The target is the LSDAT prokaryote domain-containing protein from Cyanophyceae, or possibly one domain of it. Its binding site is mostly helical, with nonpolar side chains bordered by charged ones.

Target sequence: MKKFFSLSFPSGQTADAVQVDDFVNLPTALHDLGFQGSRPLLVLVGGASKVSEADLARLSLLFVEIIAPLVEELNADVVDGGTNAGVMKMMGQARRDINGTFSLIGVAAVGTVTLPNAVPTSSNTEALEPHHTHFVLVPGFNWGDESPWQARIASLLAKEAPSVTLLINGGEIALVDVMQNLKVGRTIVVIAGSGRLADEIAFARNHPESEAREKVAEVAGQSNLLLFDLSQPMSELAKLLRQQLTK

Starting binder, a 123-residue nanobody: ELQLVESGGGLVQAGGSLTVSCAASGFTVSDMVMGWSRQAPGKERELVAMIEKSGKTTYADTVEGRFTISRDNAKNTLYLQMNSLKPEDTAMYYCVAFDLNTEGGYSHISYYWGQGTQVTVSG

Structure prediction before any mutation:
Amino acid sequence: MKKFFSLSFPSGQTADAVQVDDFVNLPTALHDLGFQGSRPLLVLVGGASKVSEADLARLSLLFVEIIAPLVEELNADVVDGGTNAGVMKMMGQARRDINGTFSLIGVAAVGTVTLPNAVPTSSNTEALEPHHTHFVLVPGFNWGDESPWQARIASLLAKEAPSVTLLINGGEIALVDVMQNLKVGRTIVVIAGSGRLADEIAFARNHPESEAREKVAEVAGQSNLLLFDLSQPMSELAKLLRQQLTK
Amino acid sequence: ELQLVESGGGLVQAGGSLTVSCAASGFTVSDMVMGWSRQAPGKERELVAMIEKSGKTTYADTVEGRFTISRDNAKNTLYLQMNSLKPEDTAMYYCVAFDLNTEGGYSHISYYWGQGTQVTVSG
Repeated sequence: MKKFFSLSFPSGQTADAVQVDDFVNLPTALHDLGFQGSRPLLVLVGGASKVSEADLARLSLLFVEIIAPLVEELNADVVDGGTNAGVMKMMGQARRDINGTFSLIGVAAVGTVTLPNAVPTSSNTEALEPHHTHFVLVPGFNWGDESPWQARIASLLAKEAPSVTLLINGGEIALVDVMQNLKVGRTIVVIAGSGRLADEIAFARNHPESEAREKVAEVAGQSNLLLFDLSQPMSELAKLLRQQLTK
Repeated sequence: ELQLVESGGGLVQAGGSLTVSCAASGFTVSDMVMGWSRQAPGKERELVAMIEKSGKTTYADTVEGRFTISRDNAKNTLYLQMNSLKPEDTAMYYCVAFDLNTEGGYSHISYYWGQGTQVTVSG
């Protein structure tokens, strides 16, 4: 079963949304949401916790000067968790700041988010990010329940077009997201120097002799995992992402 | 209203030195994370130096050891001292301020740009 509706945010933005209850209805739900062709696609995974003020400022510039302009130039779609926090908020703000027109699609478990103008059902919910253009609400009441849905939605939207996952920072939910994207064969670009999970994976990749925890070592060993170090010029990230999104 | 005005750009010989300035109004320079970004013709902007509220500085690999960011709270001005200049340093240099409001569990990142000042390094 699928249910279509429109969201209106207090700040004046609107988004088109669908709530789905199974994978069988997902292709037709995405088609009816307006995704009838295919475009290059970026999956955004991670967070922005436990970073210095300078790193937080650097990450915000990465979104507004590199990631969002490249996505716009390539006419690509973006898929993330759609909540008003961390890198998802940075992406939404960057889209607004460049007057972007690309589709920004949030995939969230219905029980973990609070819709605009609704009363929070618990202290454990997060608001939706108001600059996202579309939302797909999926079954679940726990953070991470959306992870297999997000990876599958990204594949259904991209079809034969290239897609890539970008990991910035991140915690245990981001690790699940990375593994789901690897499971469907999507390349992961890890932003080394962005903290937490991203740095844990980058260290394990660069030090195969290290005794990384099992899941991190498994991810770090994948042939379709690429590293980009934040100490390098940001124009080199633009080149890398362009290569992945135009191959 | 927040404003940033750069000055001090110009033409300089390779190996030379130049200091660019950024006068701030509407806020105190020590109350925000501030930085210098540059854009060469046909290239993306590059963040080359940052100074945190605490005074801690960071630099891009391409300029580390040659450039120094500093601020003067009394003049409410940010500086970039550029030494050992190379033709590759030719760019429009922009001052940027980041308002990193993290109160109340909501992160808001606002940023403000100056108009830029041109630095041209001839070889």

All structures here are computed rather than measured, as is each verdict on whether binding rises, falls or holds. Numbering is sequential along each chain, not by an antibody scheme. Mutations are always in the binder, and each variant is compared with the parent sequence, the best design so far. Its mutations carry forward only if it ranks higher.

## Variant 1

Q: Binder Lys53 in CDR2 forms a salt bridge with target Glu53, and the backbone of binder Ser107 in CDR3 hydrogen-bonds to target Lys89. If K53L and S107A are introduced, what happens to binding?

A: Predicted binding decreases. No reliable pose emerges, but leucine cannot keep the salt bridge, which may contribute.

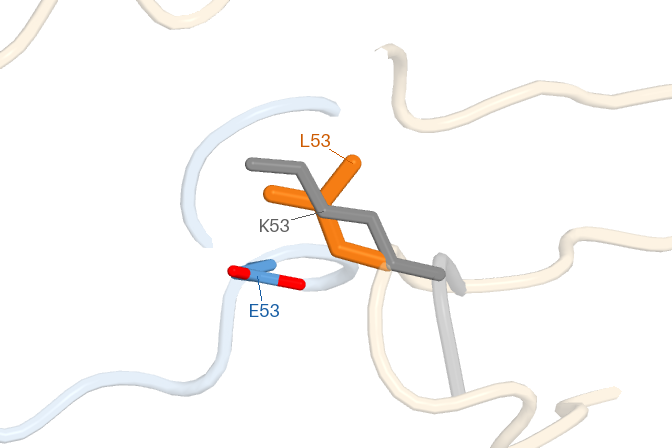
K53L beside target Glu53, with the old side chain gray, the new one orange and the target blue. The close-ups each come from a single predicted structure, whose polar contacts are dashed; the text follows the consensus of the predictions, so the two can differ.

## Variant 2

Q: Binder Lys53 also touches target Glu53 through packing and a backbone hydrogen bond. Would K53N alone bind more weakly than the parent sequence, or more strongly?

A: More weakly, by prediction. The pose is uncertain, but neutral asparagine's result suggests that polarity cannot replace the positive charge.

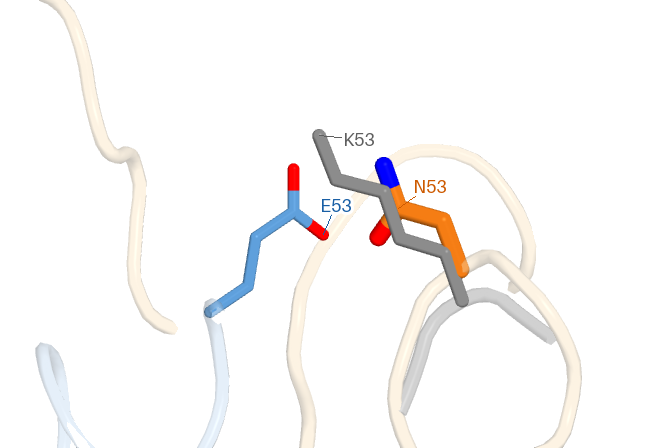
K53N beside target Glu53.

## Variant 3

Q: Binder Val33 in CDR1 touches target Glu53, binder Leu100 in CDR3 meets target Glu53 and Leu56, and binder Ser107 bonds to target Lys89. How do V33Y, L100Y and S107T affect the bound state?

A: The modelled bound state is greatly destabilised, with no dependable pose. Two bulky tyrosines may crowd the helix, though no mutation is isolated.

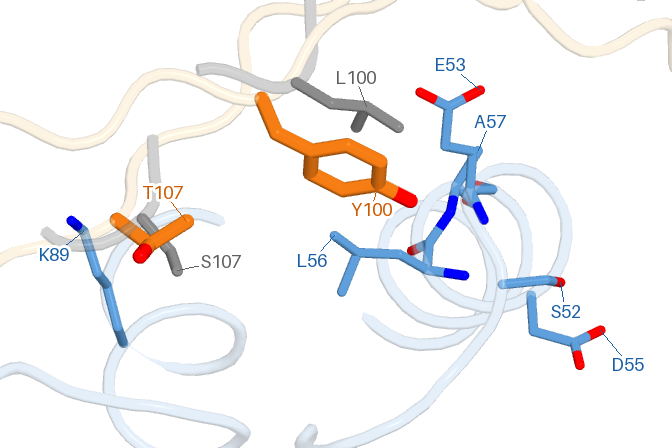
L100Y and S107T, laid onto the parent's pose, near target Glu53, Leu56 and Lys89.

## Variant 4

Q: Binder Met50 in CDR2 touches target Ala54, binder Leu100 meets target Glu53 and Leu56, and binder Tyr111 in CDR3 rests on target Val64. Is the M50F, L100I, Y111K variant likely to gain or lose affinity?

A: It is predicted to lose a great deal. Its placement is unresolved, but a rigid ring against alanine or a charge against valine could be costly.

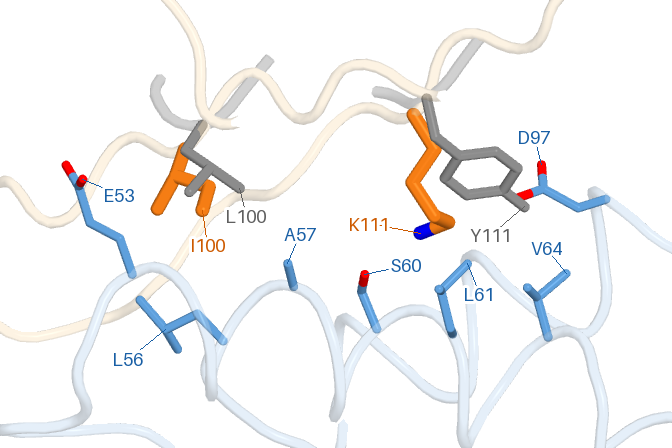
Y111K and L100I near target Leu56, Leu61 and Val64.

## Variant 5

Q: In CDR3, binder Phe98 lies against target Ala57 and Leu61, while binder His108 grazes target Lys89. Do F98V and H108D hurt binding?

A: No, they are predicted to help, and both enter the parent sequence. Val98 keeps the same partners, and Asp108 brushes target Lys89 and Gln93. Binder Val33 now reaches target Ala57, and binder Ser37 hydrogen-bonds to target Glu65, although binder Arg45 loses its salt bridge there and binder Glu52 loses its hydrogen bond to target Ala54. The smaller valine may let the binder settle differently, but the credit belongs to the pair.

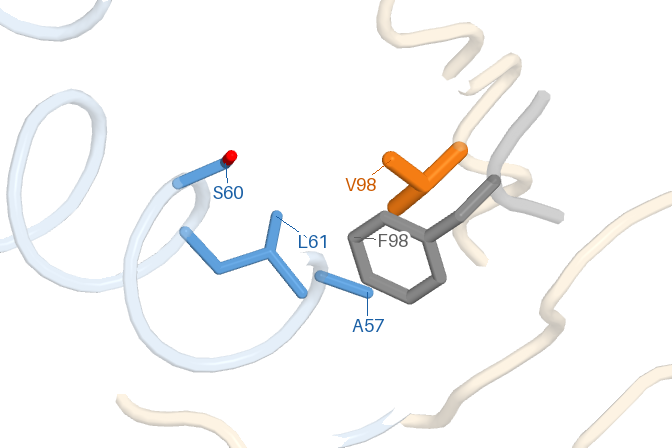
F98V beside target Ala57, Ser60 and Leu61.

## Variant 6

Q: Binder Ser107 holds target Lys89 through its backbone. What happens to binding with S107L?

A: Computed binding increases, and the mutation is kept. Leu107 retains the hydrogen bond and adds packing against target Leu56. The gain probably comes from burying these two nonpolar side chains together.

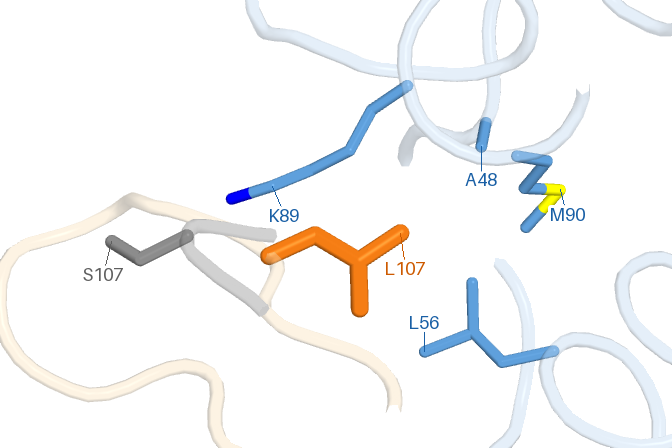
S107L near target Leu56 and Lys89, with the old binder laid onto the new pose.

## Variant 7

Q: Binder Val33 touches target Ala57, binder Val96 in CDR3 touches target Leu61, and binder Asp108 now hydrogen-bonds to target Gln93. Would V33W, V96T and D108E make binding weaker or stronger?

A: Much weaker, the prediction says, with no trustworthy pose. Tryptophan's bulk, threonine's polarity beside leucine or glutamate's extra length could each contribute.

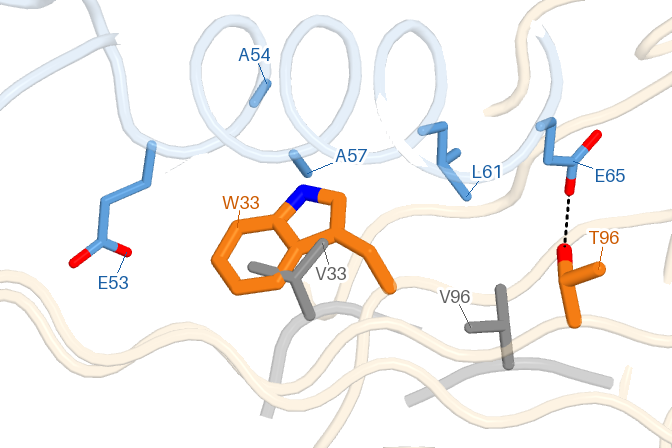
V33W and V96T near target Ala57 and Leu61.

## Variant 8

Q: Binder Ile109 in CDR3 contacts target Ser60 and Met90. Binder Tyr111 bonds to the backbone of target Ser60 and covers target Leu61, Val64 and Asp97. What is the impact of I109Q and Y111H on the bound state?

A: The computed complex is strongly destabilised. Gln109 keeps a backbone bond to target Gln93 but leaves target Ser60, while His111 hydrogen-bonds to target Ser60 and Asp97. These polar contacts apparently fail to repay the loss of nonpolar surface.

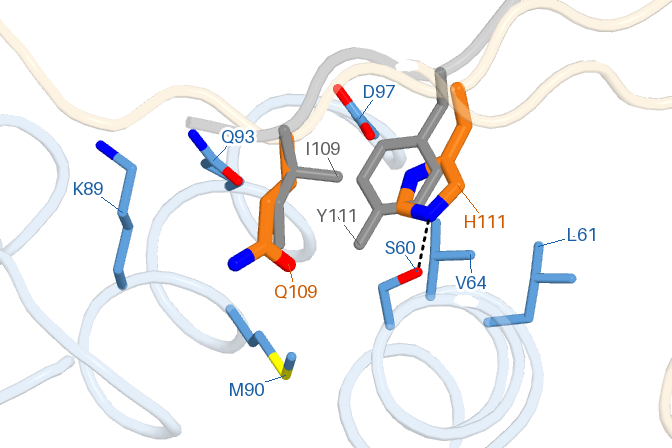
Y111H and I109Q near target Ser60, Met90, Gln93 and Asp97.

## Variant 9

Q: Binder Val98 meets target Ala57 and Leu61, binder Tyr106 in CDR3 skims target Glu126, and binder Ile109 meets target Ser60 and Met90. Should V98L, Y106R and I109H raise or lower affinity?

A: A large drop is predicted, without a settled pose to explain it. A more polar residue again replaces Ile109, making that mutation one suspect.

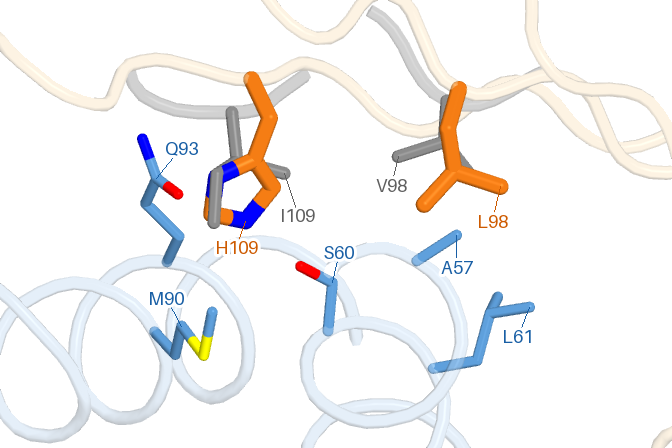
I109H and V98L near target Ala57, Ser60 and Met90.

## Variant 10

Q: Binder Glu52 in CDR2 touches target Ala54 and sits near the like charge of target Glu53. Binder Leu100 contacts target Glu53 and Leu56. Do E52L and L100Y hurt binding?

A: Yes, predicted binding suffers badly, and the pose is unclear. Any relief of charge repulsion seems outweighed, perhaps because tyrosine fits poorly against the helix.

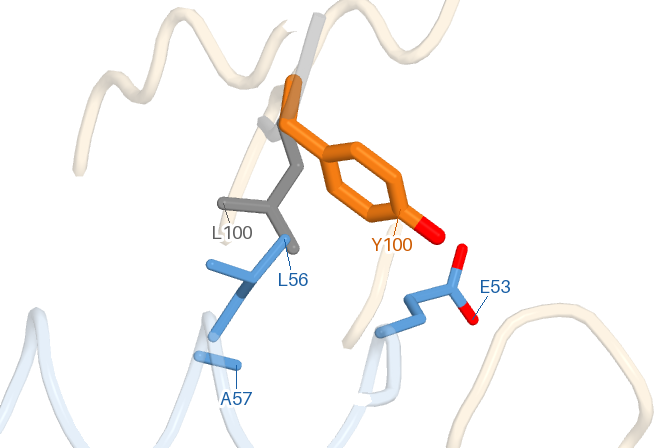
L100Y, laid onto the parent's pose, beside target Glu53, Leu56 and Ala57.

## Variant 11

Q: Binder Leu107 leans on target Leu56, and binder Ser110 in CDR3 only just reaches target Arg96. With L107N and S110E, what happens to binding?

A: Modelled binding decreases. Glu110 gains a salt bridge to target Arg96, while Asn107 keeps the backbone bond to target Lys89 but loses target Leu56. The nonpolar contact seems worth more than the new charge pair.

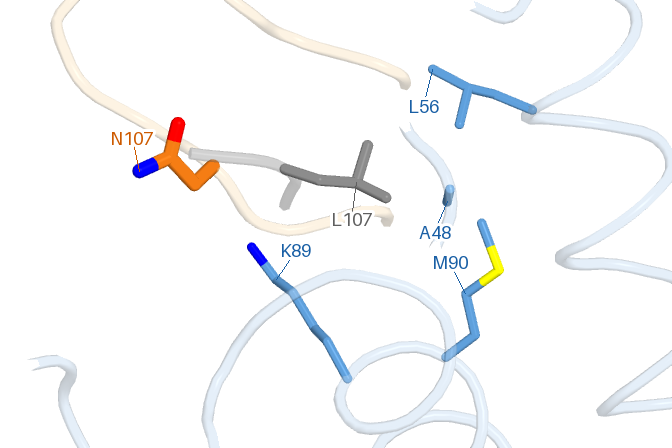
L107N near target Leu56 and Lys89.

## Variant 12

Q: Binder Met50 sits against target Ala54. Would M50F alone bind more weakly than the parent sequence, or more strongly?

A: Far more weakly, by computation, with no convincing pose. Flexible methionine probably fits where a rigid ring cannot. This mutation alone might account for variant 4.

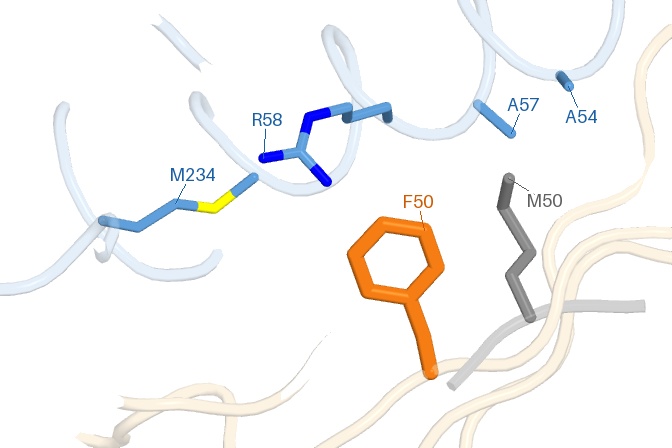
M50F near target Ala54, Ala57 and Arg58.

## Variant 13

Q: Binder Leu100 touches target Glu53 and Leu56, binder Ser110 grazes target Arg96, and binder Tyr111 spans target Ser60, Leu61, Val64 and Asp97. How do L100I, S110K and Y111I affect the bound state?

A: The predicted bound state is stabilised, and all three join the parent sequence. Ile100 adds target Ala57 to its partners, and Lys110 makes no lasting contact. Ile111 gives up tyrosine's hydrogen bond but still covers target Ser60, Leu61 and Val64. Compact branched side chains may suit this helix, though the individual effects are not separated.

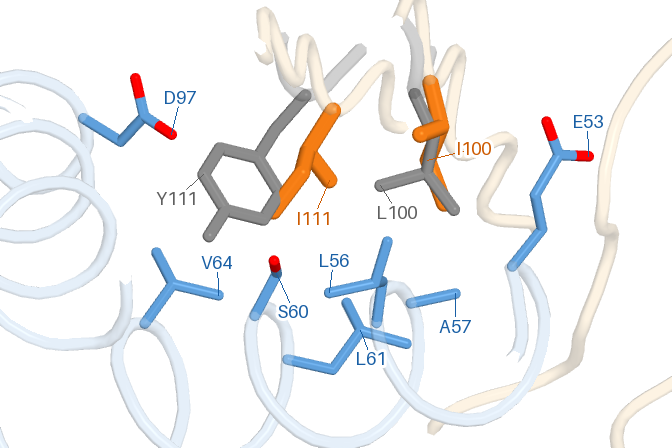
Y111I and L100I near target Leu56, Ala57, Leu61 and Val64.

## Variant 14

Q: Binder Lys53 pairs with target Glu53, and binder Ile100 contacts target Glu53, Leu56 and Ala57. Is the K53R, I100F variant likely to gain or lose affinity?

A: It is expected to lose affinity. Arg53 keeps the salt bridge and Phe100 keeps the same partners, so those contacts explain little. Ring shape may matter, as may binder Glu52 moving back near the like charge of target Glu53.

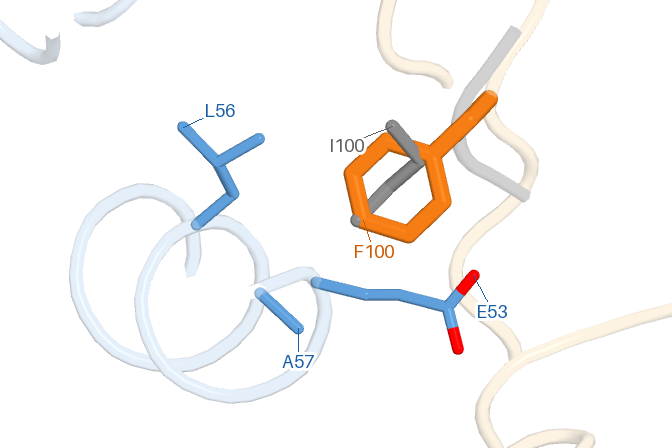
I100F beside target Glu53, Leu56 and Ala57.

## Variant 15

Q: Binder Glu52 touches target Ala54, binder Leu107 touches target Leu56, and binder Ile111 covers target Ser60, Leu61 and Val64. Do E52F, L107R and I111L hurt binding?

A: Yes, severely in the prediction, and the geometry is unresolved. One possible cause is arginine bringing a positive charge to a nonpolar contact near target Lys89.

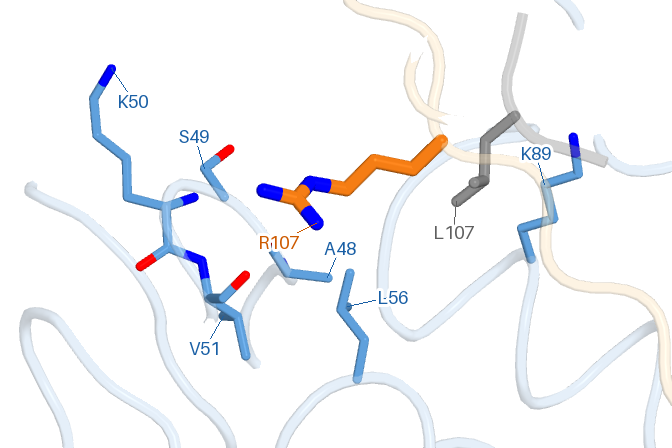
L107R near target Lys50, Leu56 and Lys89.

## Variant 16

Q: Binder Val33 rests on target Ala57, and binder Lys53 pairs with target Glu53. If V33W and K53L are introduced, what happens to binding?

A: Predicted binding falls sharply. Trp33 reaches target Glu53, Ala54 and Ala57, but Leu53 loses the salt bridge, and binder Met50 parts from target Ala54. The broader tryptophan contact apparently cannot offset these losses.

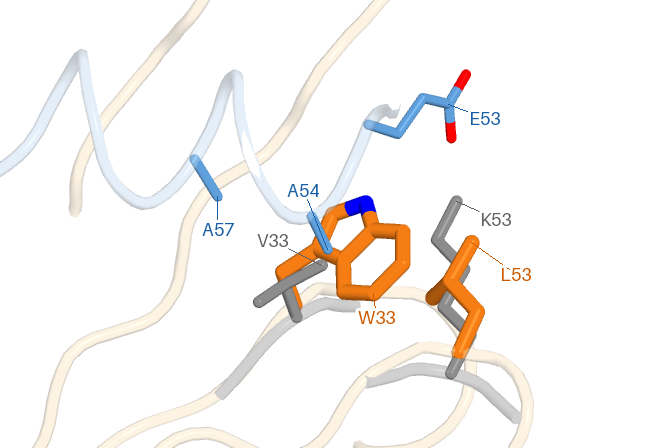
V33W and K53L beside target Glu53, Ala54 and Ala57.

## What the target favors

The best design is variant 13, which carries F98V, L100I, S107L, H108D, S110K and Y111I. It ranks far above the start and has a confidently predicted interface.

Final sequence: ELQLVESGGGLVQAGGSLTVSCAASGFTVSDMVMGWSRQAPGKERELVAMIEKSGKTTYADTVEGRFTISRDNAKNTLYLQMNSLKPEDTAMYYCVAVDINTEGGYLDIKIYWGQGTQVTVSG

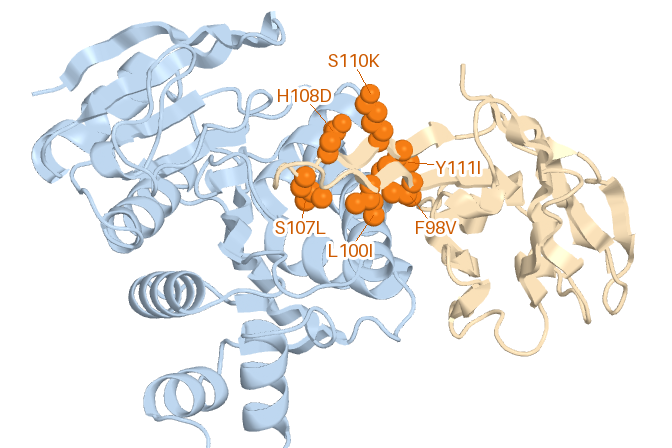
The final complex, with the target pale blue, the binder pale orange and side chains that differ from the start as orange spheres.

The predictions favor aliphatic side chains along the target helix from Glu53 to Val64. The binder supplies Val33, Val96, Val98, Ile100, Ile109 and Ile111, with Leu107 against target Leu56 and flexible Met50 against target Ala54. Its framework residues Leu47 and Trp113 also cover target Leu61. Around this core, binder Lys53 offers a positive charge to target Glu53, and binder Ser37 hydrogen-bonds to target Glu65.

The evidence is clearest at binder positions 50, 53 and 107, where single mutations favor methionine, lysine and leucine respectively. Combined mutations suggest, less firmly, avoiding large rings at 33 and 100 and polar or charged residues at 107 and 109. Overall, the predictions favor keeping snug nonpolar packing over trading it for an extra hydrogen bond or salt bridge.